The target, DUF4242 domain-containing protein from Bacteria, offers a binder a mixed surface. Ile10, Leu16, Ile24, Phe72 and Pro73 are apolar and call for close, greasy contact, yet beside them lie the charged side chains of Glu20 and Lys27 and stretches of exposed backbone at Pro11 and Ser68 to Gly71. A binder must therefore cover the apolar patches without leaving polar groups unsatisfied.

The binder was a nanobody. In the starting design, Ile32, Asn35, Phe37 and Phe47 lay around Pro11, Gly12 and the Gly71 to Pro73 loop, while Leu52, Phe54, Leu55, Val57 and Tyr59 of CDR2 covered the helix bearing Glu20, Ile24 and Lys27 and its surroundings. Residues were numbered sequentially along each chain.

Target sequence: MPKFLIEREIPGAGNLSTQELQAISQKSCSVLQSMGPQIQWVQSYVTGDKIYCVYIAPNEETIREHASQGGFPANRVSEIKSMIDPTTAE

Starting binder sequence: QVQLVESGGGLVQPGGSLRLSCVASGFTSDDIATNWFRQAPGKEREFVAGVLIFLDVTYYADSVKGRFTVSRDDAKNTVYLQMNSLKPEDTGVYYCKRLSVGRTGSLWGQGTQVTVSS

The predicted pose of the binder on its target:
């Protein structure tokens, strides 16, 4: 199943409190439950003005449907073709 | 055809209050967020406050937390910024920006001047 990297432009995202991030996460999980097992949230990284999300889904359309139902931006959606880390150098 | 118009700026003494409005006209069904920015002369626009529409979550820059409040009137397609305990550092042109699902650029208003001085 493909993985996708989603860039979400949210000005001031780094100012979201723990409670606000919890609310965002709960909304995402609620949408995922309604969409079924074909889409899975792996992890997200919150920076100053962007959130970078990693999802498993069959296609970009499913990723954008989740964003639409949750009210999340999906400014760029890229299929992750491979992942590397220091062990790749070995 | 969608337009954003900010209003409610003006001259106010330190410690005073103002309420800014951001009125959207036209179709807005794919809105994700409305954000407030401000720009002092010679500086870049900086984030002030925002609301995530579906979650009704408001969030703020540290410099305004506790003094500024974002609210909405969806029937009027309006987002408000209530600014209390204003300081000279809050002086600038205030802009609202709408974020949407689409790929086309974000929509900005023309701005409203806020001046806080003795």
């Amino acid at each position: 199943m493909p993985k996708f990297l989603i860039e979400r432009e949210i000005p001031g995202a780094g100012n979201l409190s723990t409670q606000e991030l919890q609310a965002i996460s709960q909304k995402s999980c609620s949408v995922l439950q309604s969409m079924g097992p074909q889409i899975q949230w792996v992890q997200s990284y919150v920076t100053g003005d962007k959130i970078y999300c990693v999802y498993i889904a069959p296609n970009e359309e499913t990723i954008r449907e989740h964003a639409s139902q949750g009210g999340f931006p999906a400014n760029r959606v890229s299929e992750i073709k491979s992942m590397i880390d220091p062990t790749t150098a070995e | 055809q969608v337009q954003l118009v900010e209003s409610g700026g003006g001259l106010v003494q330190p410690g005073g209050s103002l309420r800014l409005s951001c009125v959207a006209s036209g179709f807005t069904s794919d809105d994700i967020a409305t954000n407030w920015f401000r720009q002092a002369p010679g500086k870049e626009r900086e984030f002030v406050a925002g609301v995530l529409i579906f979650l009704d979550v408001t969030y703020y820059a540290d410099s305004v937390k506790g003094r500024f409040t974002v609210s909405r009137d969806d029937a009027k397609n309006t987002v408000y910024l209530q600014m209390n305990s204003l300081k000279p550092e809050d002086t600038g042109v205030y802009y609202c920006k709408r974020l949407s699902v689409g790929r086309t650029g974000s929509l900005w208003g023309q701005g409203t001047q806020v001046t806080v001085s003795s």

Structures and outcomes alike were computed, and no experiment has tested them. Each variant was compared with the current lead, the best-scoring design up to that point.

The first variant carried L55Y, in CDR2. It scored far above the starting design in predicted binding and became the current lead. Leu55 had rested on the target's Ile24 and Lys27. Tyr55 kept both, added Gly70 and Phe72, and its side chain hydrogen-bonded to the backbone of Gly70. A larger aromatic side chain with a polar hydroxyl probably helped by suiting this mixture of apolar surface and open backbone.

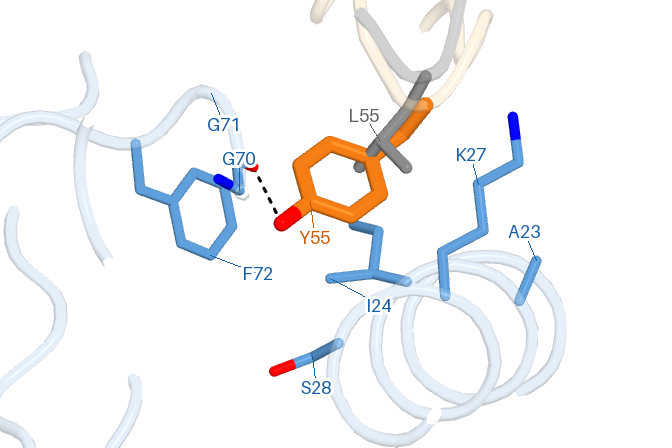
Close-up of L55Y, with the old side chain in gray, the new one in orange and target residues including Ile24, Lys27, Gly70 and Phe72 in blue. Throughout, dashed lines are the polar contacts of just the one model drawn; a bond that most other predictions lack is treated as absent in the text.

The next variant combined A33L in CDR1 with V101S and R103P in CDR3. Its score was above that of the current lead, and all three replacements were carried forward. Ala33 had made no steady contact, whereas Leu33 reached the target's Ile10. Val101 had touched Ser68 and Ser101 did not; position 103 was free of contact before and after. The new apolar contact at Ile10 may have contributed, but the three effects were not separated.

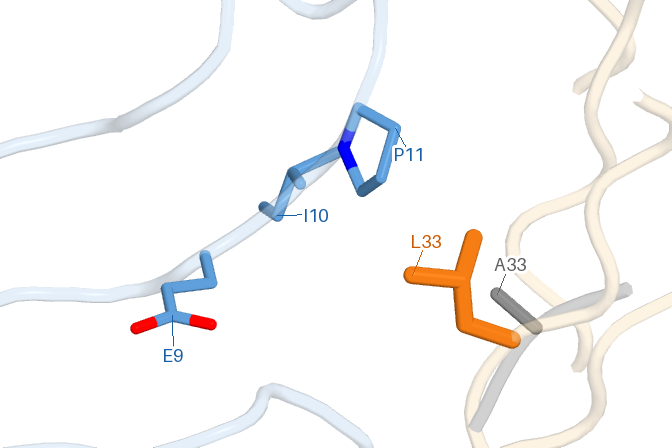
Close-up of A33L, with the target's Glu9, Ile10 and Pro11 drawn.

L33R/N35F/F54L followed. This variant scored far below the current lead, which was retained. Arg33 gave up Ile10 for Pro73, while Phe35 still touched Pro11, as Asn35 had. Phe54 had lain against Lys27, Val31 and Gly70 and formed a backbone hydrogen bond to Lys27; Leu54 kept only slight contacts with Lys27, Gly70 and Gly71. Charged Arg was probably a poorer partner than Leu for apolar Ile10, though the blame cannot be divided.

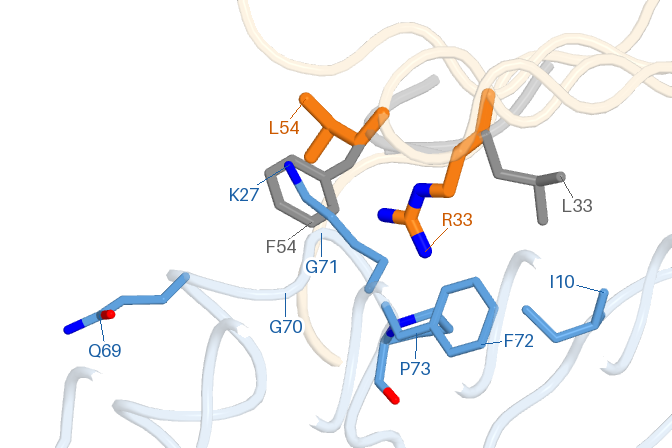
Close-up of L33R and F54L, with target residues including Ile10, Lys27, Gly70 and Pro73 drawn.

In F54K/V57L/L99S, two replacements fell in CDR2 and one in CDR3. The variant scored level with the current lead and was not adopted. Lys54 kept the backbone hydrogen bond to Lys27, and its side chain bonded to the backbone of Ser68 and Gln69. Leu57 touched Glu20 and Ile24 just as Val57 had, while Ser99 lost the contact of Leu99 with Pro73. The new polar contacts of Lys54 possibly offset the apolar ones lost with Phe54.

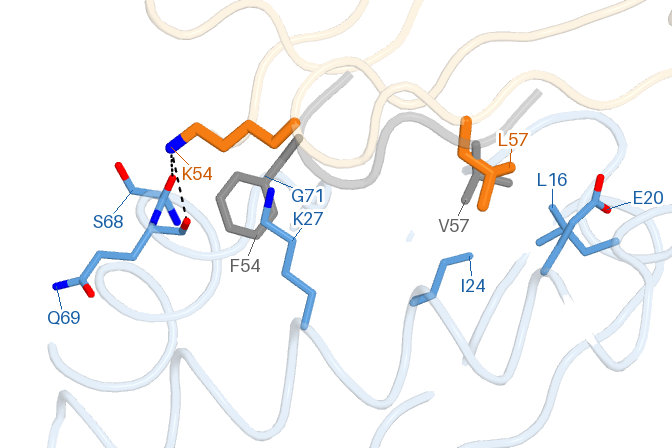
Close-up of F54K and V57L, with target residues including Glu20, Ile24, Ser68 and Gln69 drawn.

I32P/Y55H paired a CDR1 replacement with one in CDR2. It scored far below the current lead, which did not change. Ile32 had covered Gly71 and Phe72, and Tyr55 had spanned Ile24, Lys27, Gly70 and Phe72. The model could not place this variant reliably, so the new contacts cannot be read and neither replacement can be singled out.

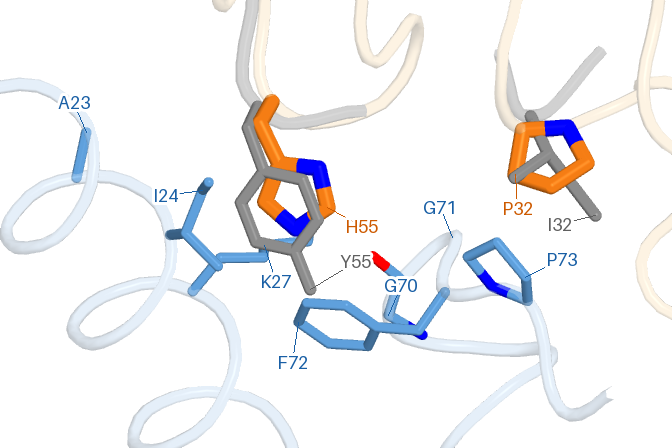
Close-up of I32P and Y55H, with target residues including Ile24, Lys27, Gly71 and Phe72 drawn.

With L33I/Y55R/Y59V, the score again lay far below the current lead, which stood. Before replacement, Leu33 met Ile10, Tyr55 held its contacts around Ile24 and Gly70, and Tyr59 lay on Gly12 and Leu16 while its side chain hydrogen-bonded to the backbone of Pro11. Here too the predicted placement was unreliable. Arg55 would bring a positive charge towards the target's Lys27, which may have been unfavorable, but the three replacements came together.

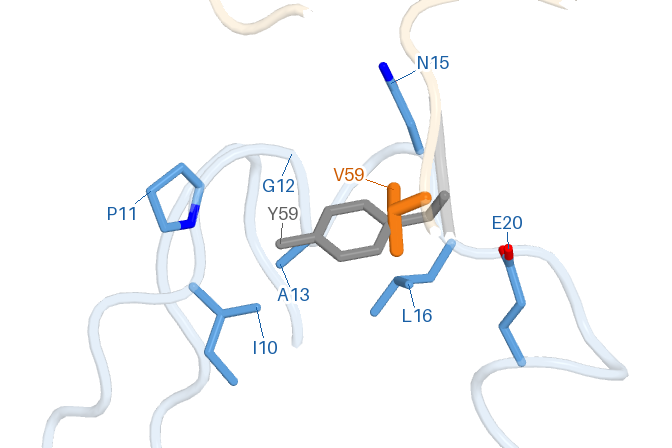
Close-up of Y59V, with target residues including Pro11, Gly12 and Leu16 drawn.

N35Q/V57L scored below the current lead, and neither replacement was kept. Gln35 still touched Pro11, as Asn35 had, and its side chain gained a hydrogen bond to that residue's backbone. Leu57 preserved the contacts with Glu20 and Ile24. The contacts do not explain the lower score.

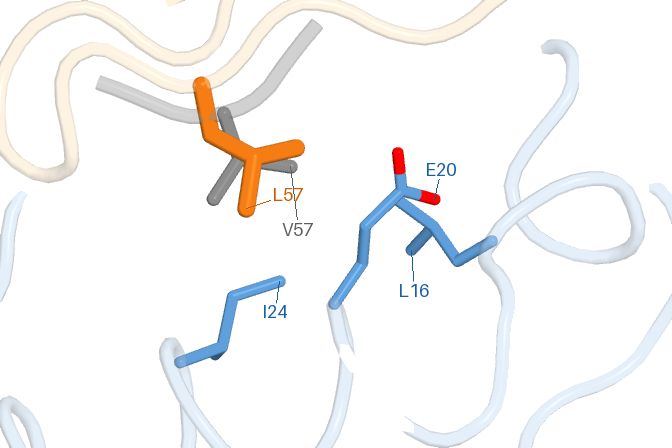
Close-up of V57L, with the target's Leu16, Glu20 and Ile24 drawn.

N35M was then joined to D56Q in CDR2. This variant too fell below the current lead, which remained in place. Met35 rested on Pro11 as Asn35 had, and Gln56 hydrogen-bonded to Lys27, where Asp56 had made no steady contact. One more polar contact thus did not bring a higher score, and the contacts leave the reason open.

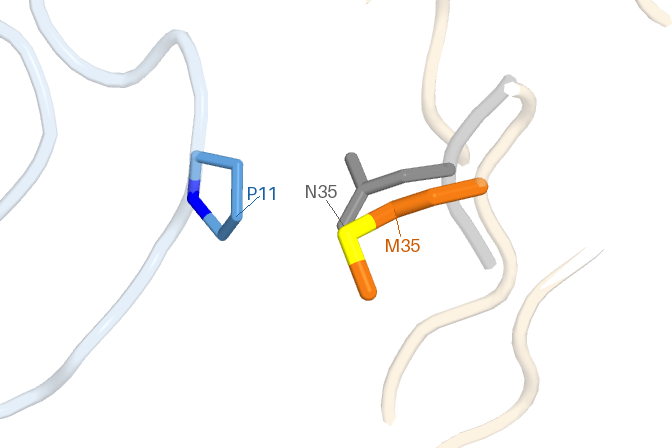
Close-up of N35M, with the target's Pro11 drawn.

The replacements in I32R/Y59V lay in CDR1 and CDR2. The result was far below the current lead, which was left unaltered. Ile32 had covered Gly71 and Phe72; Tyr59 had touched Gly12 and Leu16 and bonded to the Pro11 backbone. No reliable placement was obtained, but Val has no polar side-chain group with which to replace that bond, a possible part of the loss.

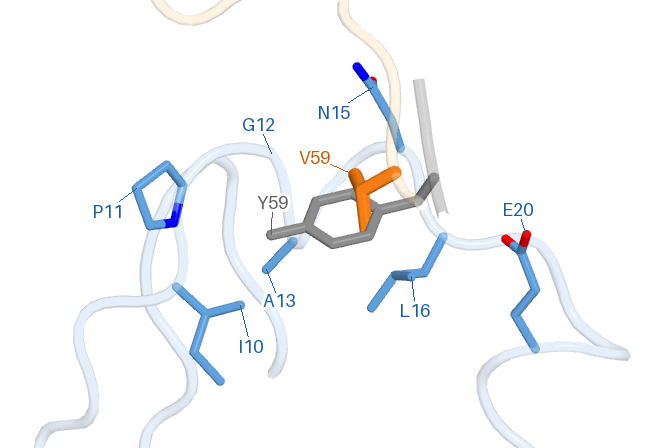
Close-up of Y59V in the variant that also carried I32R, with target residues including Pro11, Gly12 and Leu16 drawn.

F54H/V57M/Y59N changed three CDR2 positions. It scored far below the current lead, which was retained. His54 touched only Gly71, losing Lys27, Val31 and Gly70. Met57 kept Glu20 and Ile24 and added Leu16. Asn59 still bonded to the Pro11 backbone and touched Gly12, but no longer reached Leu16, probably because it is smaller than Tyr. Leu33, Phe37 and Phe47 also lost contacts, so the damage was not local to one residue.

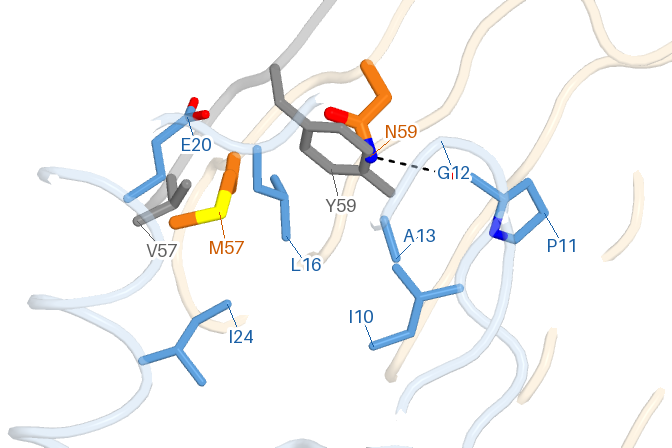
Close-up of V57M and Y59N, with target residues including Pro11, Leu16, Glu20 and Ile24 drawn.

L33I was tested alone. It scored level with the current lead and was not carried forward. Ile33 kept the contact of Leu33 with Ile10 and added Pro73, while Val57 lost Ile24. The two side chains are similar in size and equally apolar, which probably explains the small effect.

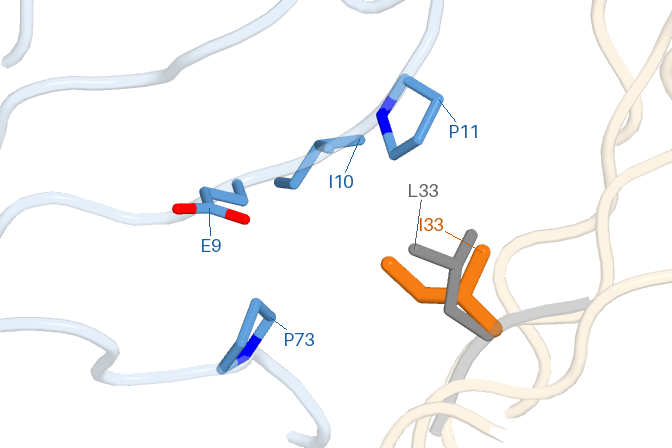
Close-up of L33I, with the target's Glu9, Ile10, Pro11 and Pro73 drawn.

F54M, also a single replacement, scored below the current lead, which therefore stood. Phe54 had touched Lys27, Val31 and Gly70 and made a backbone hydrogen bond to Lys27; Met54 touched only Gly71. Unlike Lys54 earlier, Met offered no new polar contact in exchange, a plausible reason for the lower score.

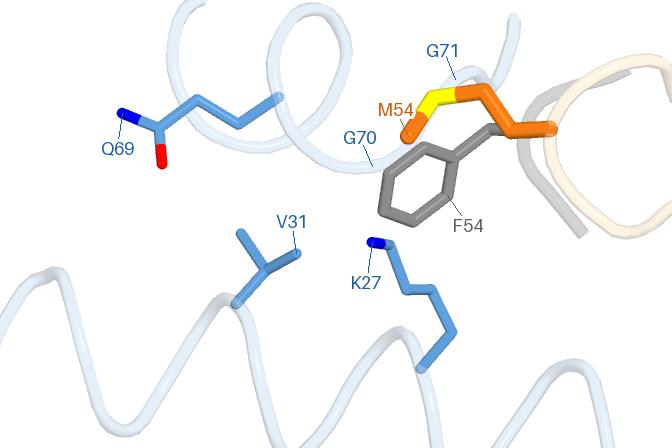
Close-up of F54M, with target residues including Lys27, Val31, Gly70 and Gly71 drawn.

F54L/Y59R scored far below the current lead, and both replacements were dropped. Leu54 kept Lys27 and Gly70 but lost Val31 and the backbone bond. Arg59 retained Gly12, Leu16 and the bond to the Pro11 backbone, and even added Ile10. Elsewhere, Leu33 lost Ile10 and Phe37 lost Pro11. These losses may have mattered, but they do not clearly account for so large a drop.

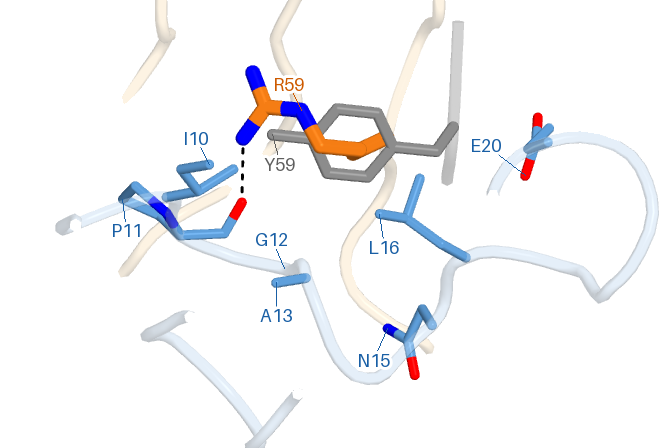
Close-up of Y59R, with target residues including Ile10, Pro11, Gly12 and Leu16 drawn.

D31N/Y55V joined a CDR1 replacement to one in CDR2. It scored above the current lead and took its place, so later variants carried Asn31 and Val55. Position 31 made no steady contact before or after. Val55 kept Ile24 and Lys27 but gave up Gly70, its backbone bond and Phe72. Phe54 moved onto Gln69, Gly70 and Gly71. Small, apolar Val evidently suited Ile24 well enough, but the gain cannot be assigned to either replacement.

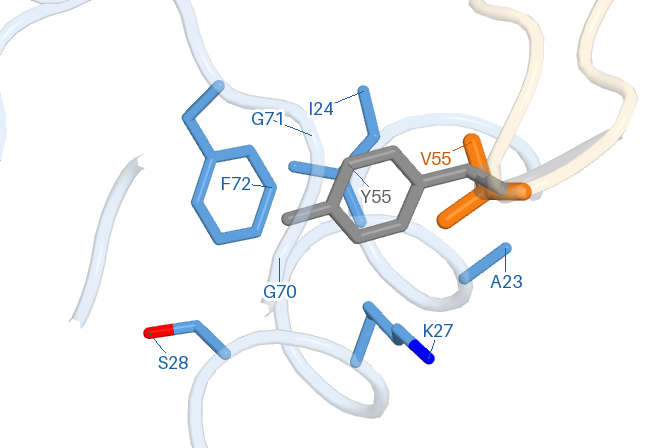
Close-up of Y55V, with target residues including Ile24, Lys27, Gly70 and Phe72 drawn.

F54K was now tried alone on this lead. The two scored level, and Phe54 was retained. Phe54 had covered Gln69, Gly70 and Gly71; Lys54 kept the two glycines, and its side chain hydrogen-bonded to the backbone of Ser68. As before, polar contact may have compensated for the lost aromatic surface.

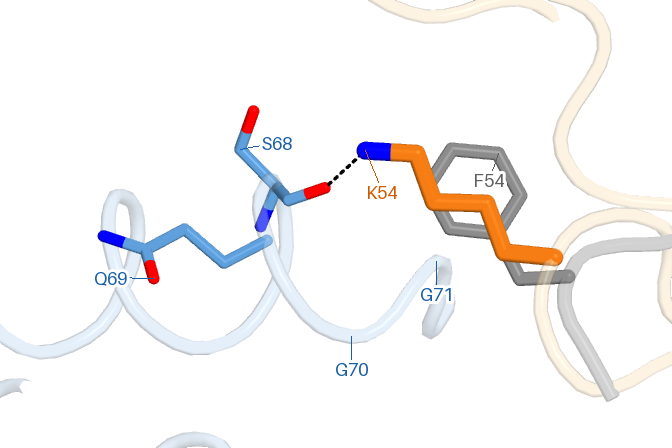
Close-up of F54K, with the target's Ser68, Gln69, Gly70 and Gly71 drawn.

L33Y/F54Y/Y59L scored below the current lead, which was kept. Tyr33 held Ile10 and added Pro11 and Pro73, and Tyr54 matched the contacts of Phe54. Leu59 touched Ile10, Gly12 and Leu16 but lost the bond to the Pro11 backbone, which an apolar side chain cannot make. That loss may have contributed.

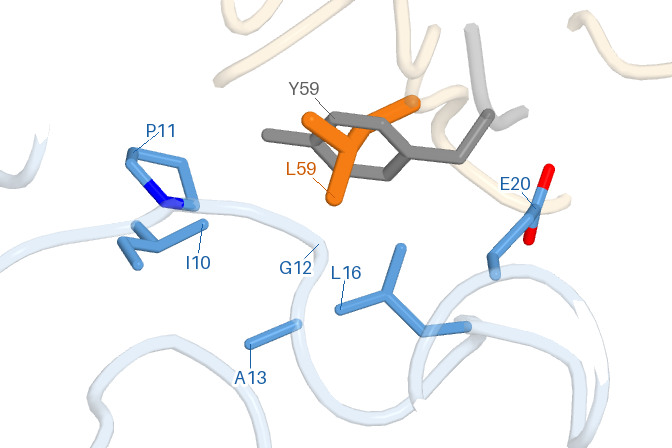
Close-up of Y59L, with target residues including Ile10, Pro11, Gly12 and Leu16 drawn.

I32N/Y59E placed polar and negatively charged side chains at two contact positions. It scored far below the current lead, which stood. Asn32 lost Gly71 and Phe72, and Glu59 touched Ala23 instead of the Pro11 to Leu16 region. The whole binder adopted a different predicted pose, probably because the two side chains suited the original, largely apolar surroundings poorly.

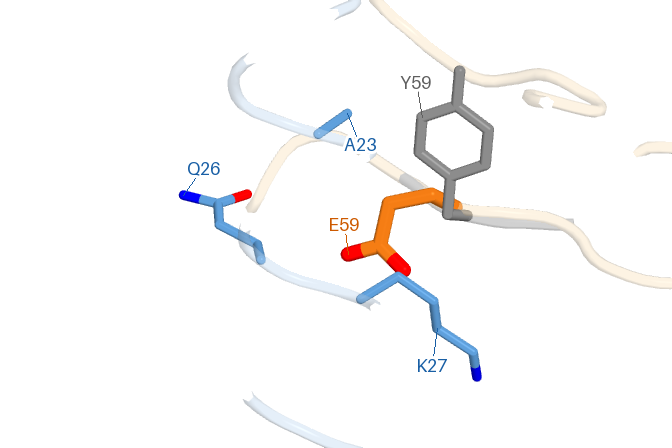
Close-up of Y59E, with the old binder laid onto the new pose and the target's Ala23, Gln26 and Lys27 drawn.

The last variant, I32Q/V57L, scored far below the current lead and was not adopted. Gln32 lost the contacts of Ile32 with Gly71 and Phe72, while Leu57 still touched Glu20. Phe54 shifted from Gln69 and Gly70 to Ile24 and Phe72, and Asp62 lost its hydrogen bond to Asn15. Polar Gln was probably a poor substitute for Ile beside Phe72.

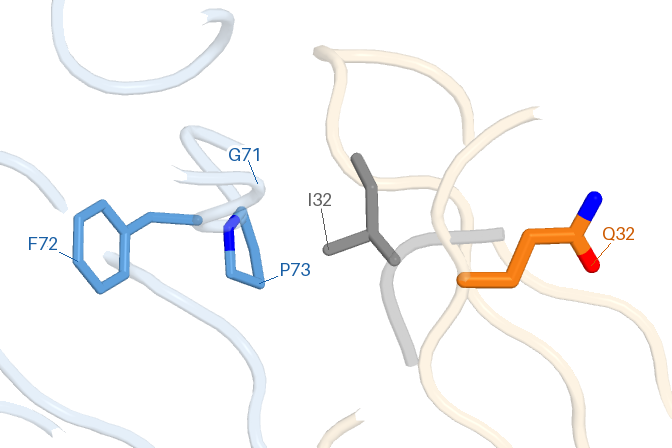
Close-up of I32Q, with the target's Gly71, Phe72 and Pro73 drawn.

The best design overall was the lead set by D31N/Y55V. Relative to the start it carried D31N, A33L, L55V, V101S and R103P, and its predicted binding scored far above the starting design.

Sequence of the best design: QVQLVESGGGLVQPGGSLRLSCVASGFTSDNILTNWFRQAPGKEREFVAGVLIFVDVTYYADSVKGRFTVSRDDAKNTVYLQMNSLKPEDTGVYYCKRLSSGPTGSLWGQGTQVTVSS

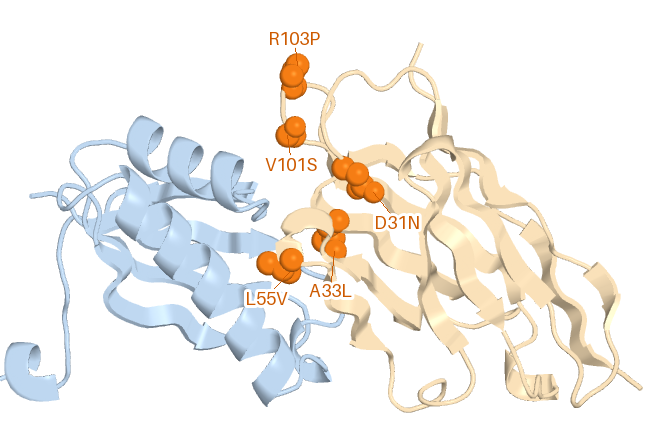
The whole final complex, with the target in pale blue, the binder in pale orange and the side chains that differ from the start as orange spheres.

Taken together, the predictions favor an apolar side chain at position 33 against Ile10, where Leu and Ile were equivalent. At position 32 they favor Ile against Gly71 and Phe72; Pro, Arg, Asn and Gln all appeared in variants that scored far lower, though always with a second replacement. Tyr59, which joins apolar contact to a hydrogen bond with the Pro11 backbone, was never improved upon, but its replacements were never tested alone. Arg kept that bond and still appeared in a poor variant, so the bond by itself does not seem sufficient.

Position 55 accepted Tyr or Val over Ile24 and Lys27, while His and Arg occurred only in poorly scoring combinations. Position 54 worked equally well with aromatic Phe or with Lys bonding to the backbone near Ser68; Met alone was worse. Asn35 is best left in place beside Pro11, since Phe, Gln and Met all came in lower-scoring variants, and Val57 gained nothing from being enlarged. The predictions thus advise against polar or charged side chains at position 32, against Arg at position 33, and against counting an added hydrogen bond as an improvement in itself.